Mutating a minibinder against a glyoxalase family protein

The target is a glyoxalase/bleomycin resistance/dioxygenase family protein from Actinomycetes.

Target sequence: MSTTFIGITYDARDAERVARFWGAVLGRRVADGASTEHATVLAADPDGGGPRISFHQVPESKTVKNRLHIDLMSTDPARELERILGLGATIVAEQSVGDLRWTTLADPEGNEFDLIAGLA

Starting binder sequence: SLLEELLRVDLKNNPEAREAMREYFGPDAAEEFLSALDAAKKDPSKRQRLLAFLMMVFKERPPAQREEIYKEIKDFAMRLHSDAIRRRRAQ

Co-folded model of the target and the binder:
Amino acid sequence: MSTTFIGITYDARDAERVARFWGAVLGRRVADGASTEHATVLAADPDGGGPRISFHQVPESKTVKNRLHIDLMSTDPARELERILGLGATIVAEQSVGDLRWTTLADPEGNEFDLIAGLA
Amino acid sequence: SLLEELLRVDLKNNPEAREAMREYFGPDAAEEFLSALDAAKKDPSKRQRLLAFLMMVFKERPPAQREEIYKEIKDFAMRLHSDAIRRRRAQ
Repeated sequence: MSTTFIGITYDARDAERVARFWGAVLGRRVADGASTEHATVLAADPDGGGPRISFHQVPESKTVKNRLHIDLMSTDPARELERILGLGATIVAEQSVGDLRWTTLADPEGNEFDLIAGLA
Repeated sequence: SLLEELLRVDLKNNPEAREAMREYFGPDAAEEFLSALDAAKKDPSKRQRLLAFLMMVFKERPPAQREEIYKEIKDFAMRLHSDAIRRRRAQ
């Protein structure tokens, strides 16, 4: 098989703003030349962290739930939640099942993602 | 907790428990689950991987079903642990 998964591209109203949000959340670099029209969060180093995430400007705002959902897990979820909110995320919901916990958040473009409470 | 109950199940000396878990989760999900559980038993730093699998199991289900599924899995793990103890005492 010759097909390779190389990245994800999002539509955005302001590609640079949301790319800088995700770069800061993931601790990854935003490629030089970022603009409102186009920005890229570079892939993590070869040992993990996932592929590049690119953003391409569209005139439309998001009005419905995303069909795609990023999942994050943290060993210090309270501190990370505070940090990610300070970067411009908003809380959509607090979730639980039994003793398991996660927070559904939205990025500055309104894309939903989860921060899952991991083990310390 | 659910994680603690799953970690208590003796999979090394109880092949019946491994088979019961395969029957409960189905063949594809069971391979991933048992691999994560075996790793977490050997190395506590691998418990995050097991937790990640469990979180995805619950998030794939409708919200209204999640608490019931949590209870079912926890009770299932408790039964496997209790059955293993009873079998050893009957020997």

All structures and binding effects here are computational predictions, not experimental measurements.

If the binder undergoes Leu3Ile + Leu51Ile + Phe58Arg, its complex with the target is predicted to form far less readily. The comparison is always with the template, the best design so far, which for now remains the starting binder. Its Leu3, in helix 1, rests against target Leu119, while in helix 4 Leu51 meets target Met73, Gly118 and Leu119, and Phe58 covers target Val97 and Leu100. The variant cannot be placed reliably on the target. A charge on that nonpolar patch may be costly, but the mutations cannot be judged separately.

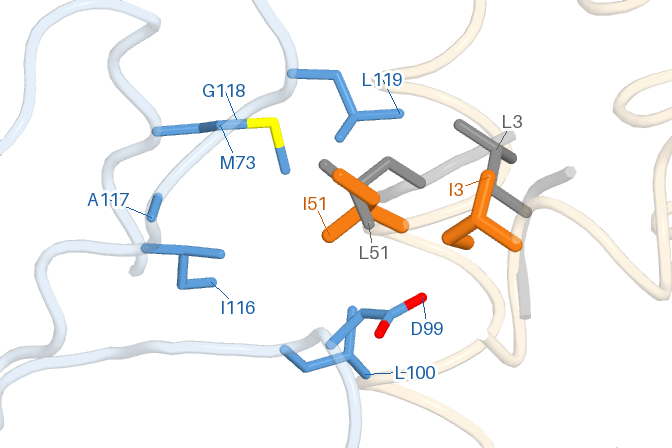
Leu51Ile and Leu3Ile near target Met73, Gly118 and Leu119, with old side chains gray, new ones orange and target residues blue. In every panel, a dashed line is a polar contact in that particular model; the text counts only contacts that most of the models share.

For the Arg47Met + Lys59Glu variant, predicted binding deteriorates sharply. Both sites are in helix 4. Arg47 only grazes target Leu119, but Lys59 forms salt bridges with target Asp71 and Asp114 and lies against Trp102 and Ile116. Again no dependable complex emerges, plausibly because glutamate brings a negative charge to the aspartates.

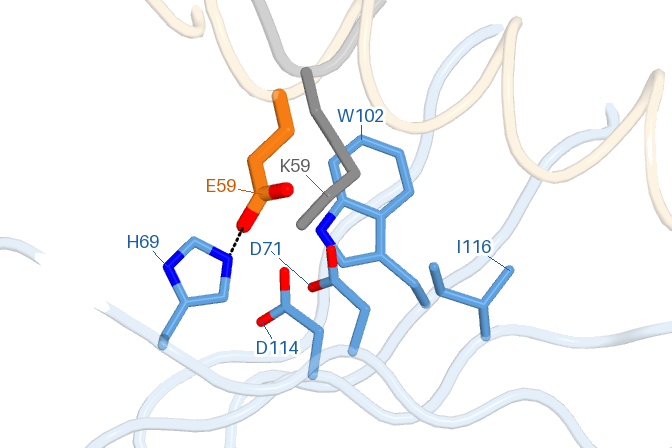
Lys59Glu with target Asp71, Trp102, Asp114 and Ile116.

For the Leu3Val + Lys59Val + Glu67Gly variant, the computed strength of binding shrinks. Val59 keeps target Trp102 but loses the salt bridges, and Val3 hardly reaches target Leu119. In helix 5, Gly67 gives up the glutamate's hydrogen bond to the target Gly98 backbone and most of its contact with Val97. A new backbone hydrogen bond from binder Leu2 to target Asp99 apparently cannot compensate.

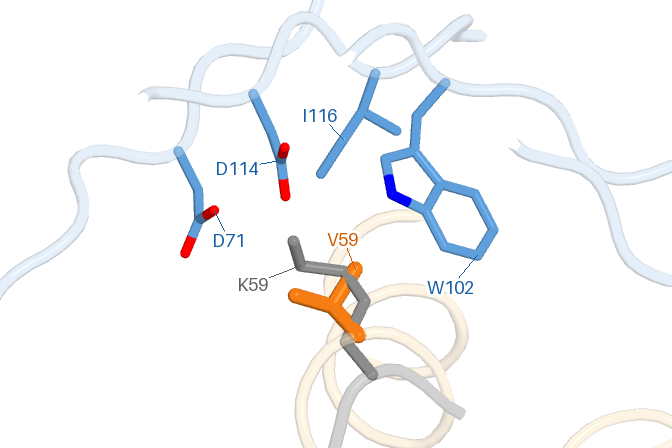
Lys59Val with target Asp71, Trp102, Asp114 and Ile116.

If the binder undergoes Leu51His, the complex is expected to form more readily, and this variant becomes the template. Histidine lets go of target Met73, stays against Gly118 and Leu119, and hydrogen bonds to the Ala117 backbone. Its ring offers a polar group that leucine lacks, which likely suits this strand end. Binder Leu2 and Tyr70 also gain hydrogen bonds involving target Asp99, while binder Gln48 loses contact with target Gly118.

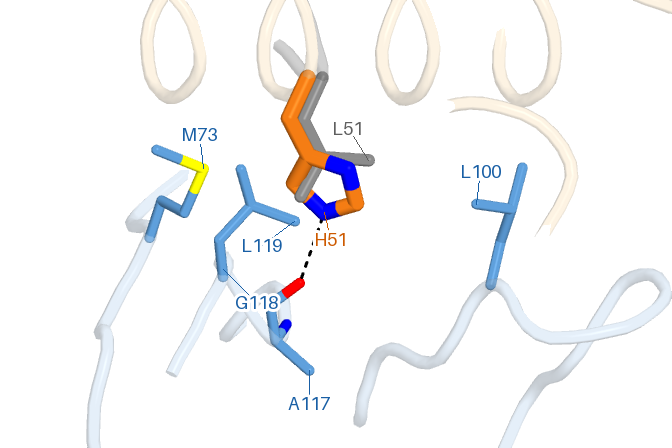
Leu51His with target Met73, Ala117, Gly118 and Leu119.

For the Met56Gln + Phe76Ile variant, binding probably persists about unchanged, and the template stays. Met56, in helix 4, touches target Asp71, whereas Gln56 has no lasting contact. Position 76, in helix 5, engages the target in neither form. The methionine contact seems dispensable.

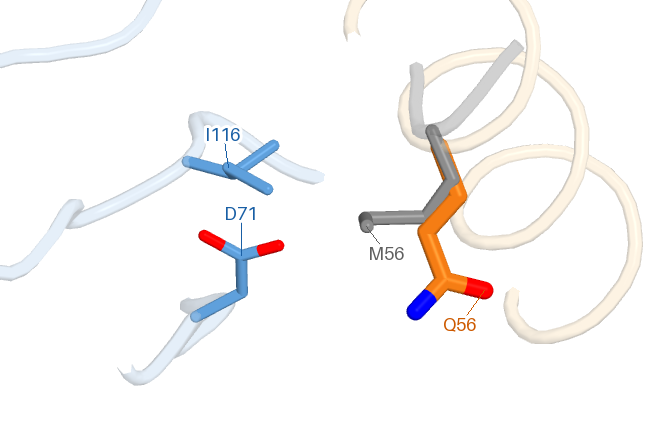
Met56Gln with target Asp71 and Ile116.

For the Met55Pro + Tyr70Ala variant, the predicted strength of binding shrinks greatly. Pro55 retains methionine's contacts with target Leu100, Trp102 and Ile116, but proline may distort helix 4, and binder His51 loses its hydrogen bond. In helix 5, Tyr70 lies along target Val97, Gly98 and Leu100 and hydrogen bonds to Asp99, whereas alanine merely brushes Val97. Either mutation could be responsible.

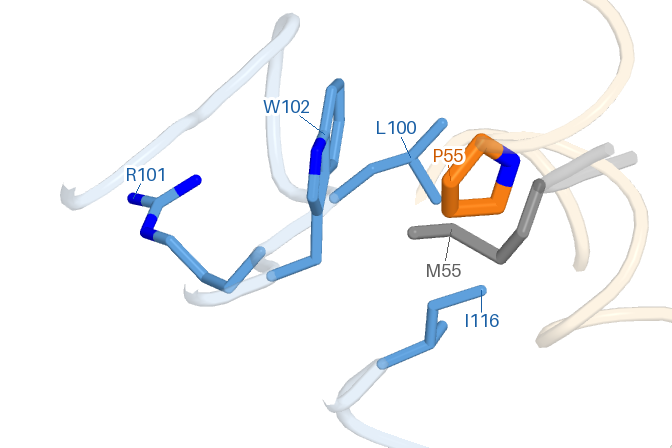
Met55Pro with target Leu100, Trp102 and Ile116.

If the binder undergoes His51Phe + Lys59Arg + Tyr70Leu, the complex is predicted to form far less readily. No trustworthy arrangement is found. Phenylalanine and leucine lack the polar groups that reach target Ala117 and Asp99. Arginine keeps the charge facing target Asp71 and Asp114, but its own effect is hidden by the other mutations.

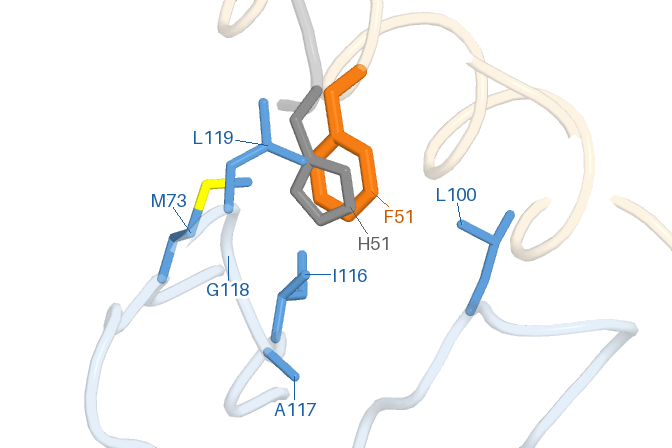
His51Phe with target Met73, Ala117, Gly118 and Leu119.

For the Ala36Met + Ala52Leu + Arg88Phe variant, binding probably improves, and all these mutations enter the template. Positions 36 and 88, in helices 3 and 5, make no steady target contact. In helix 4, Leu52 offers target Met73 more nonpolar surface than alanine does. Binder Gln48 gains contact with target Met73 and Gly118, while binder Met56 slips from target Asp71. Closer packing around Met73 is a plausible cause, though Ala52Leu is not tested alone.

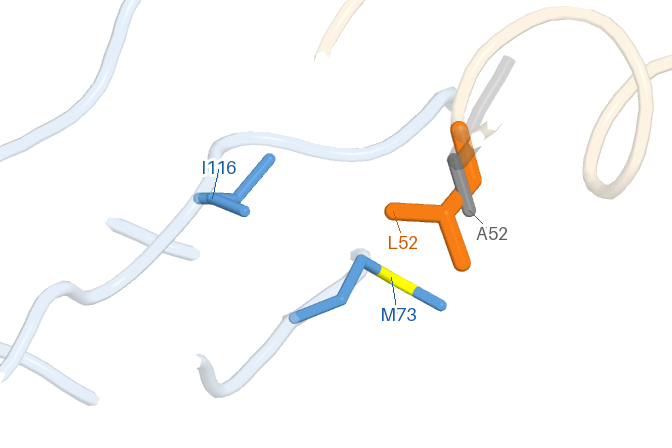
Ala52Leu with target Met73 and Ile116.

For the Tyr70Leu variant, the modelled strength of binding shrinks, so tyrosine stays. Leucine keeps target Val97 but loses Gly98, Leu100 and the hydrogen bonds to the Asp99 side chain and backbone. Binder Leu2 also loses its bond to Asp99. This single mutation suggests that the target loop favors tyrosine's long ring and hydroxyl over a purely nonpolar group.

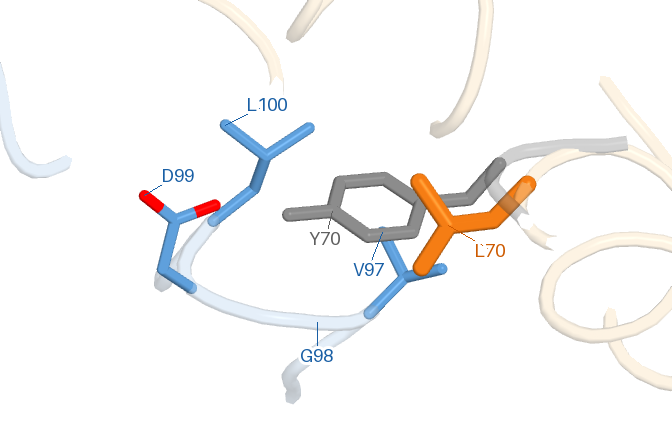
Tyr70Leu with target Val97, Gly98, Asp99 and Leu100.

If the binder undergoes Phe58Leu + Lys59Met + Glu67Asp, the complex is expected to form less readily. Met59 lies against target Trp102, Asp114 and Ile116 but has no charge for salt bridges. Leu58 scarcely reaches target Val97 and Leu100, and the shorter Asp67 misses the hydrogen bond to target Gly98. Any of these losses may contribute.

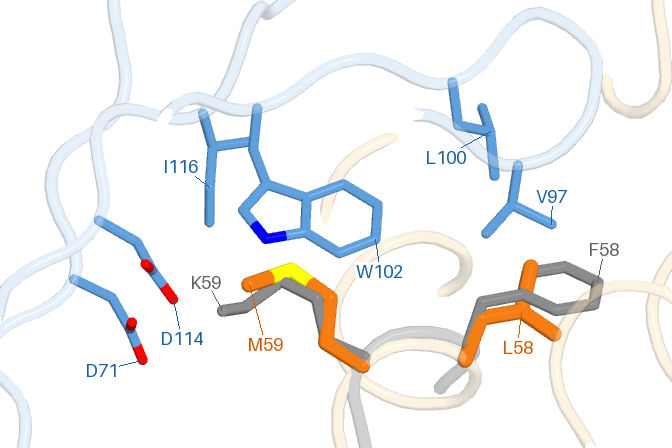
Lys59Met and Phe58Leu with target Asp71, Val97, Leu100, Trp102 and Asp114.

For the Met56Phe + Glu67Ser + Tyr70Leu variant, binding probably deteriorates. Phe56 settles against target Asp71 and Ile116, which methionine only skims. However, Ser67 loses its hold on target Val97 and Gly98, and Leu70 again keeps only Val97. Tyr70Leu is unfavorable alone, so the other mutations are hard to judge.

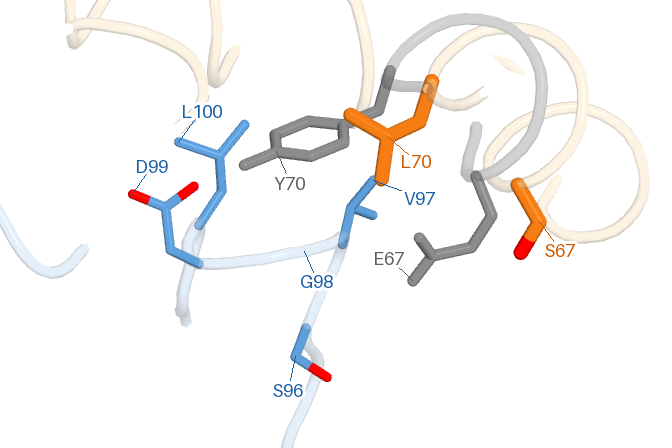
Tyr70Leu and Glu67Ser with target Val97, Gly98, Asp99 and Leu100.

For the Lys12Arg + Met55Val variant, the predicted strength of binding grows, and both mutations join the template. Position 12 is in a loop with no stable target contact. Val55 drops methionine's contact with target Arg101 but keeps Leu100, Trp102 and Ile116, and binder Met56 returns to target Asp71. A compact side chain that, unlike proline, preserves helical hydrogen bonding may fit better, though Lys12Arg could also contribute.

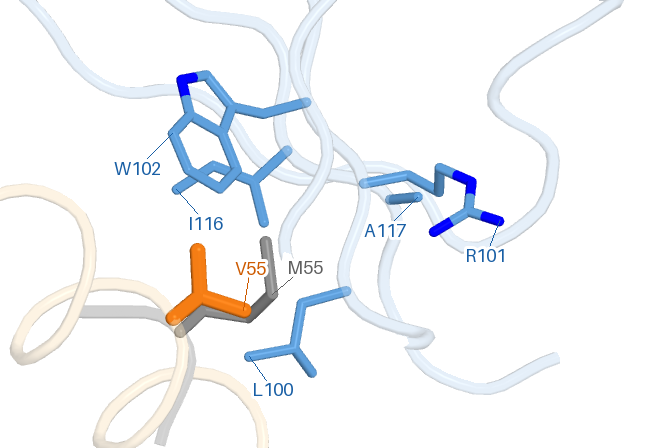
Met55Val with target Leu100, Arg101, Trp102 and Ile116.

If the binder undergoes Phe58Tyr + Arg66Leu, the complex is predicted to form far less readily. Tyr58 keeps target Leu100 but loses Val97. In helix 5, Arg66 spans target Val97 and Trp102, while leucine reaches only Val97. Binder Glu67 also loses its hydrogen bond to target Gly98. Arginine's length, and its ability to lie against an aromatic ring, may matter here.

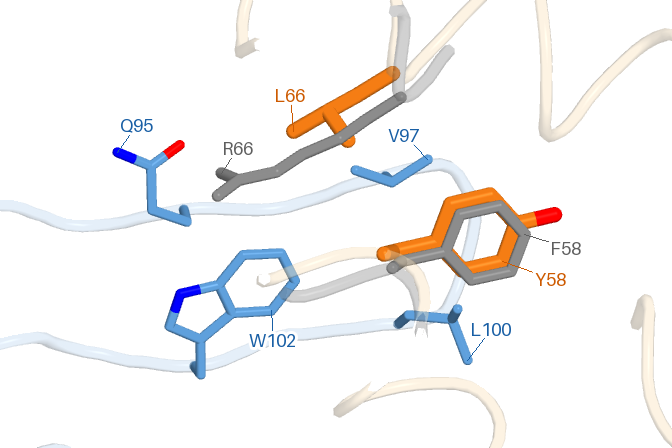
Arg66Leu and Phe58Tyr with target Val97, Leu100 and Trp102.

For the Met56Gln + Phe58Met variant, binding probably stays about the same, and neither mutation is kept. Gln56 has only faint contact with target Asp71, and Met58 holds target Val97 while releasing Leu100. Flexible, nonpolar methionine seems an adequate substitute for the ring.

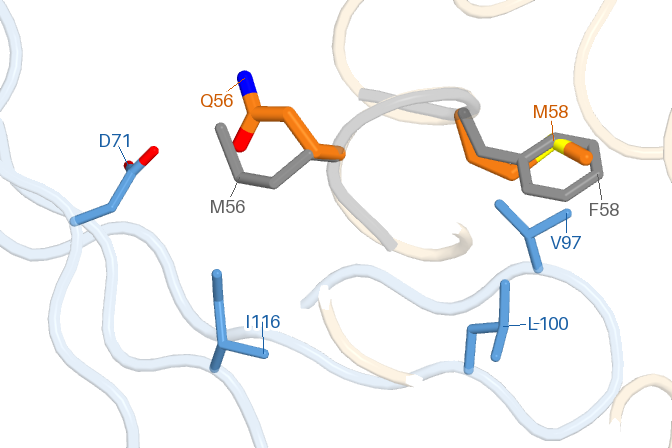
Phe58Met and Met56Gln with target Asp71, Val97 and Leu100.

For the Lys46Arg + Met56Gln + Phe58Met variant, the computed strength of binding persists, as does the template. Position 46, in helix 4, makes no steady target contact, and Met58 again meets only target Val97. Gln56 now hydrogen bonds to target Asp71, with no evident net benefit.

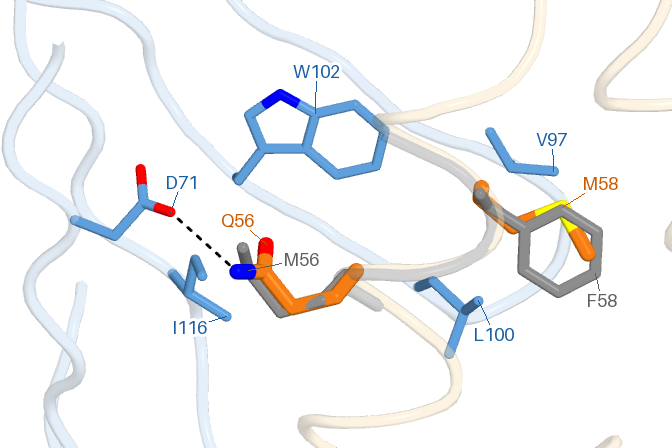
Phe58Met and Met56Gln with target Asp71, Val97, Leu100 and Ile116.

If the binder undergoes Leu2Ile + Leu52Phe + Leu54Gln, the complex is expected to form less readily. Ile2, in helix 1, retains the backbone hydrogen bond to target Asp99. In helix 4, Phe52 adds target Ile116 to its Met73 contact, and Gln54 presses closer to target Leu100. Yet binder Gln48 loses target Gly118, and binder Tyr70 loses target Leu100. The bulky ring or the polar glutamine may disturb neighboring side chains.

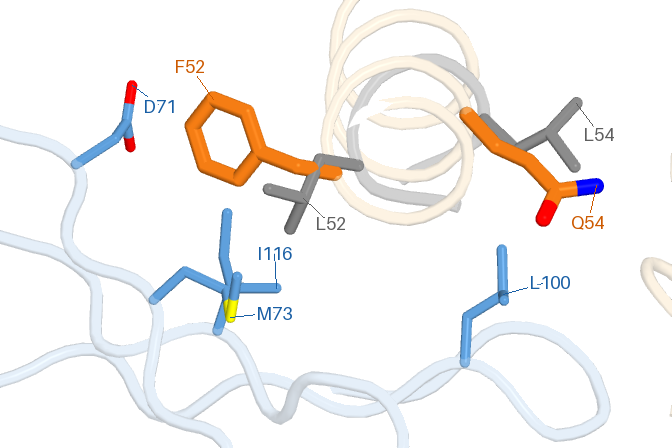
Leu52Phe and Leu54Gln with target Met73, Leu100 and Ile116.

For the Ser1Phe + Leu3Met + Phe58Tyr variant, binding probably deteriorates. At the binder's N terminus, Phe1 still touches target Asp99 and Met3 still touches target Leu119, while Tyr58 keeps target Val97 and Leu100. These unchanged partners do not explain the decline.

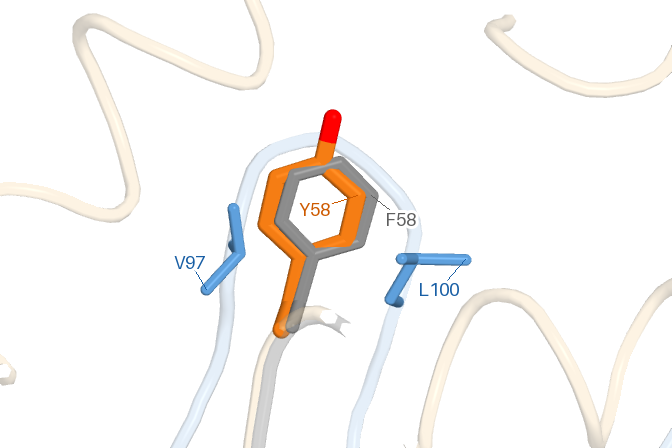
Phe58Tyr with target Val97 and Leu100.

For the Phe58Met + Gln65Glu + Asp83Glu variant, the predicted strength of binding holds roughly steady, and the template is retained. Met58 once more keeps target Val97 without Leu100. Positions 65 and 83, in helix 5, form no lasting target contacts before or after.

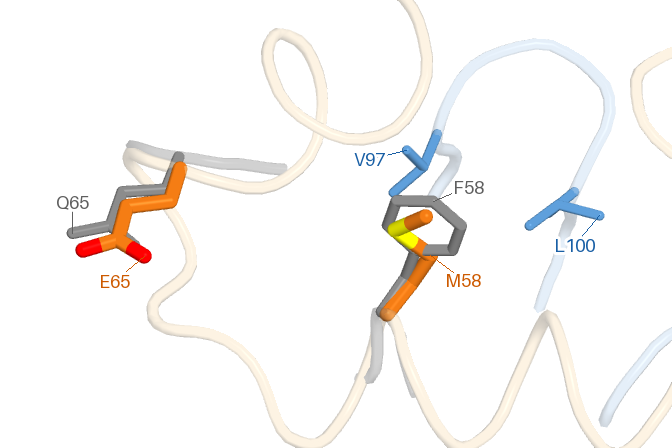
Phe58Met and Gln65Glu with target Val97 and Leu100.

If the binder undergoes Leu52Gly, the complex is predicted to form less readily, so leucine stays. Glycine leaves target Met73 almost untouched, and binder Gln48 loses target Met73 and Gly118. Lost nonpolar packing is a likely cause, and glycine may also loosen helix 4.

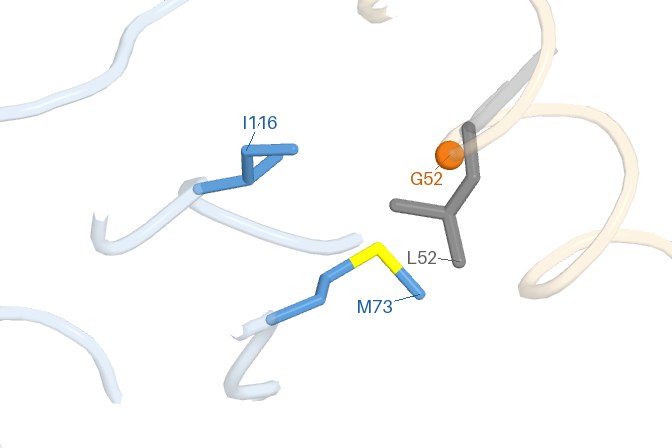
Leu52Gly with target Met73 and Ile116.

The best design overall carries Lys12Arg + Ala36Met + Leu51His + Ala52Leu + Met55Val + Arg88Phe. It is predicted to bind far better than the starting binder, with a confidently modelled interface.

Final binder sequence: SLLEELLRVDLRNNPEAREAMREYFGPDAAEEFLSMLDAAKKDPSKRQRLHLFLVMVFKERPPAQREEIYKEIKDFAMRLHSDAIRRFRAQ

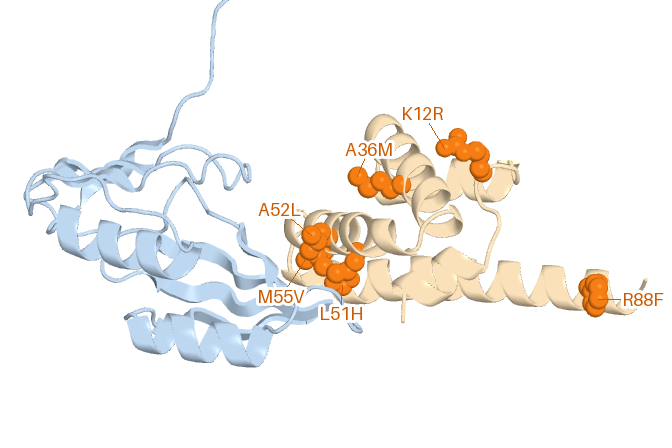
The final complex, with the target pale blue, the binder pale orange and side chains that differ from the start as orange spheres.

The predictions favor an interface carried by binder helices 4 and 5, with nonpolar packing framed by polar contacts. Single mutations give the clearest support: His51 for the target Ala117 backbone, Leu52 over glycine against target Met73, and Tyr70 over leucine along the target Asp99 loop.

Combined mutations suggest compact Val55 against target Leu100, Trp102 and Ile116, phenylalanine or methionine at binder position 58 against target Val97, and positive Lys59 between target Asp71 and Asp114. They also favor long side chains in helix 5, with Arg66 reaching target Trp102 and Glu67 reaching the target Gly98 backbone. Binder Leu3 and Gln48 hold target Leu119 in the model, although Gln48 is never mutated. Binder position 56 tolerates glutamine.

The predictions argue against glycine at binder position 52 and against removing Tyr70. With less certainty, since other mutations accompany them, they also disfavor proline at 55, arginine or tyrosine at 58, loss or reversal of the charge at 59, and shorter side chains at 66 and 67.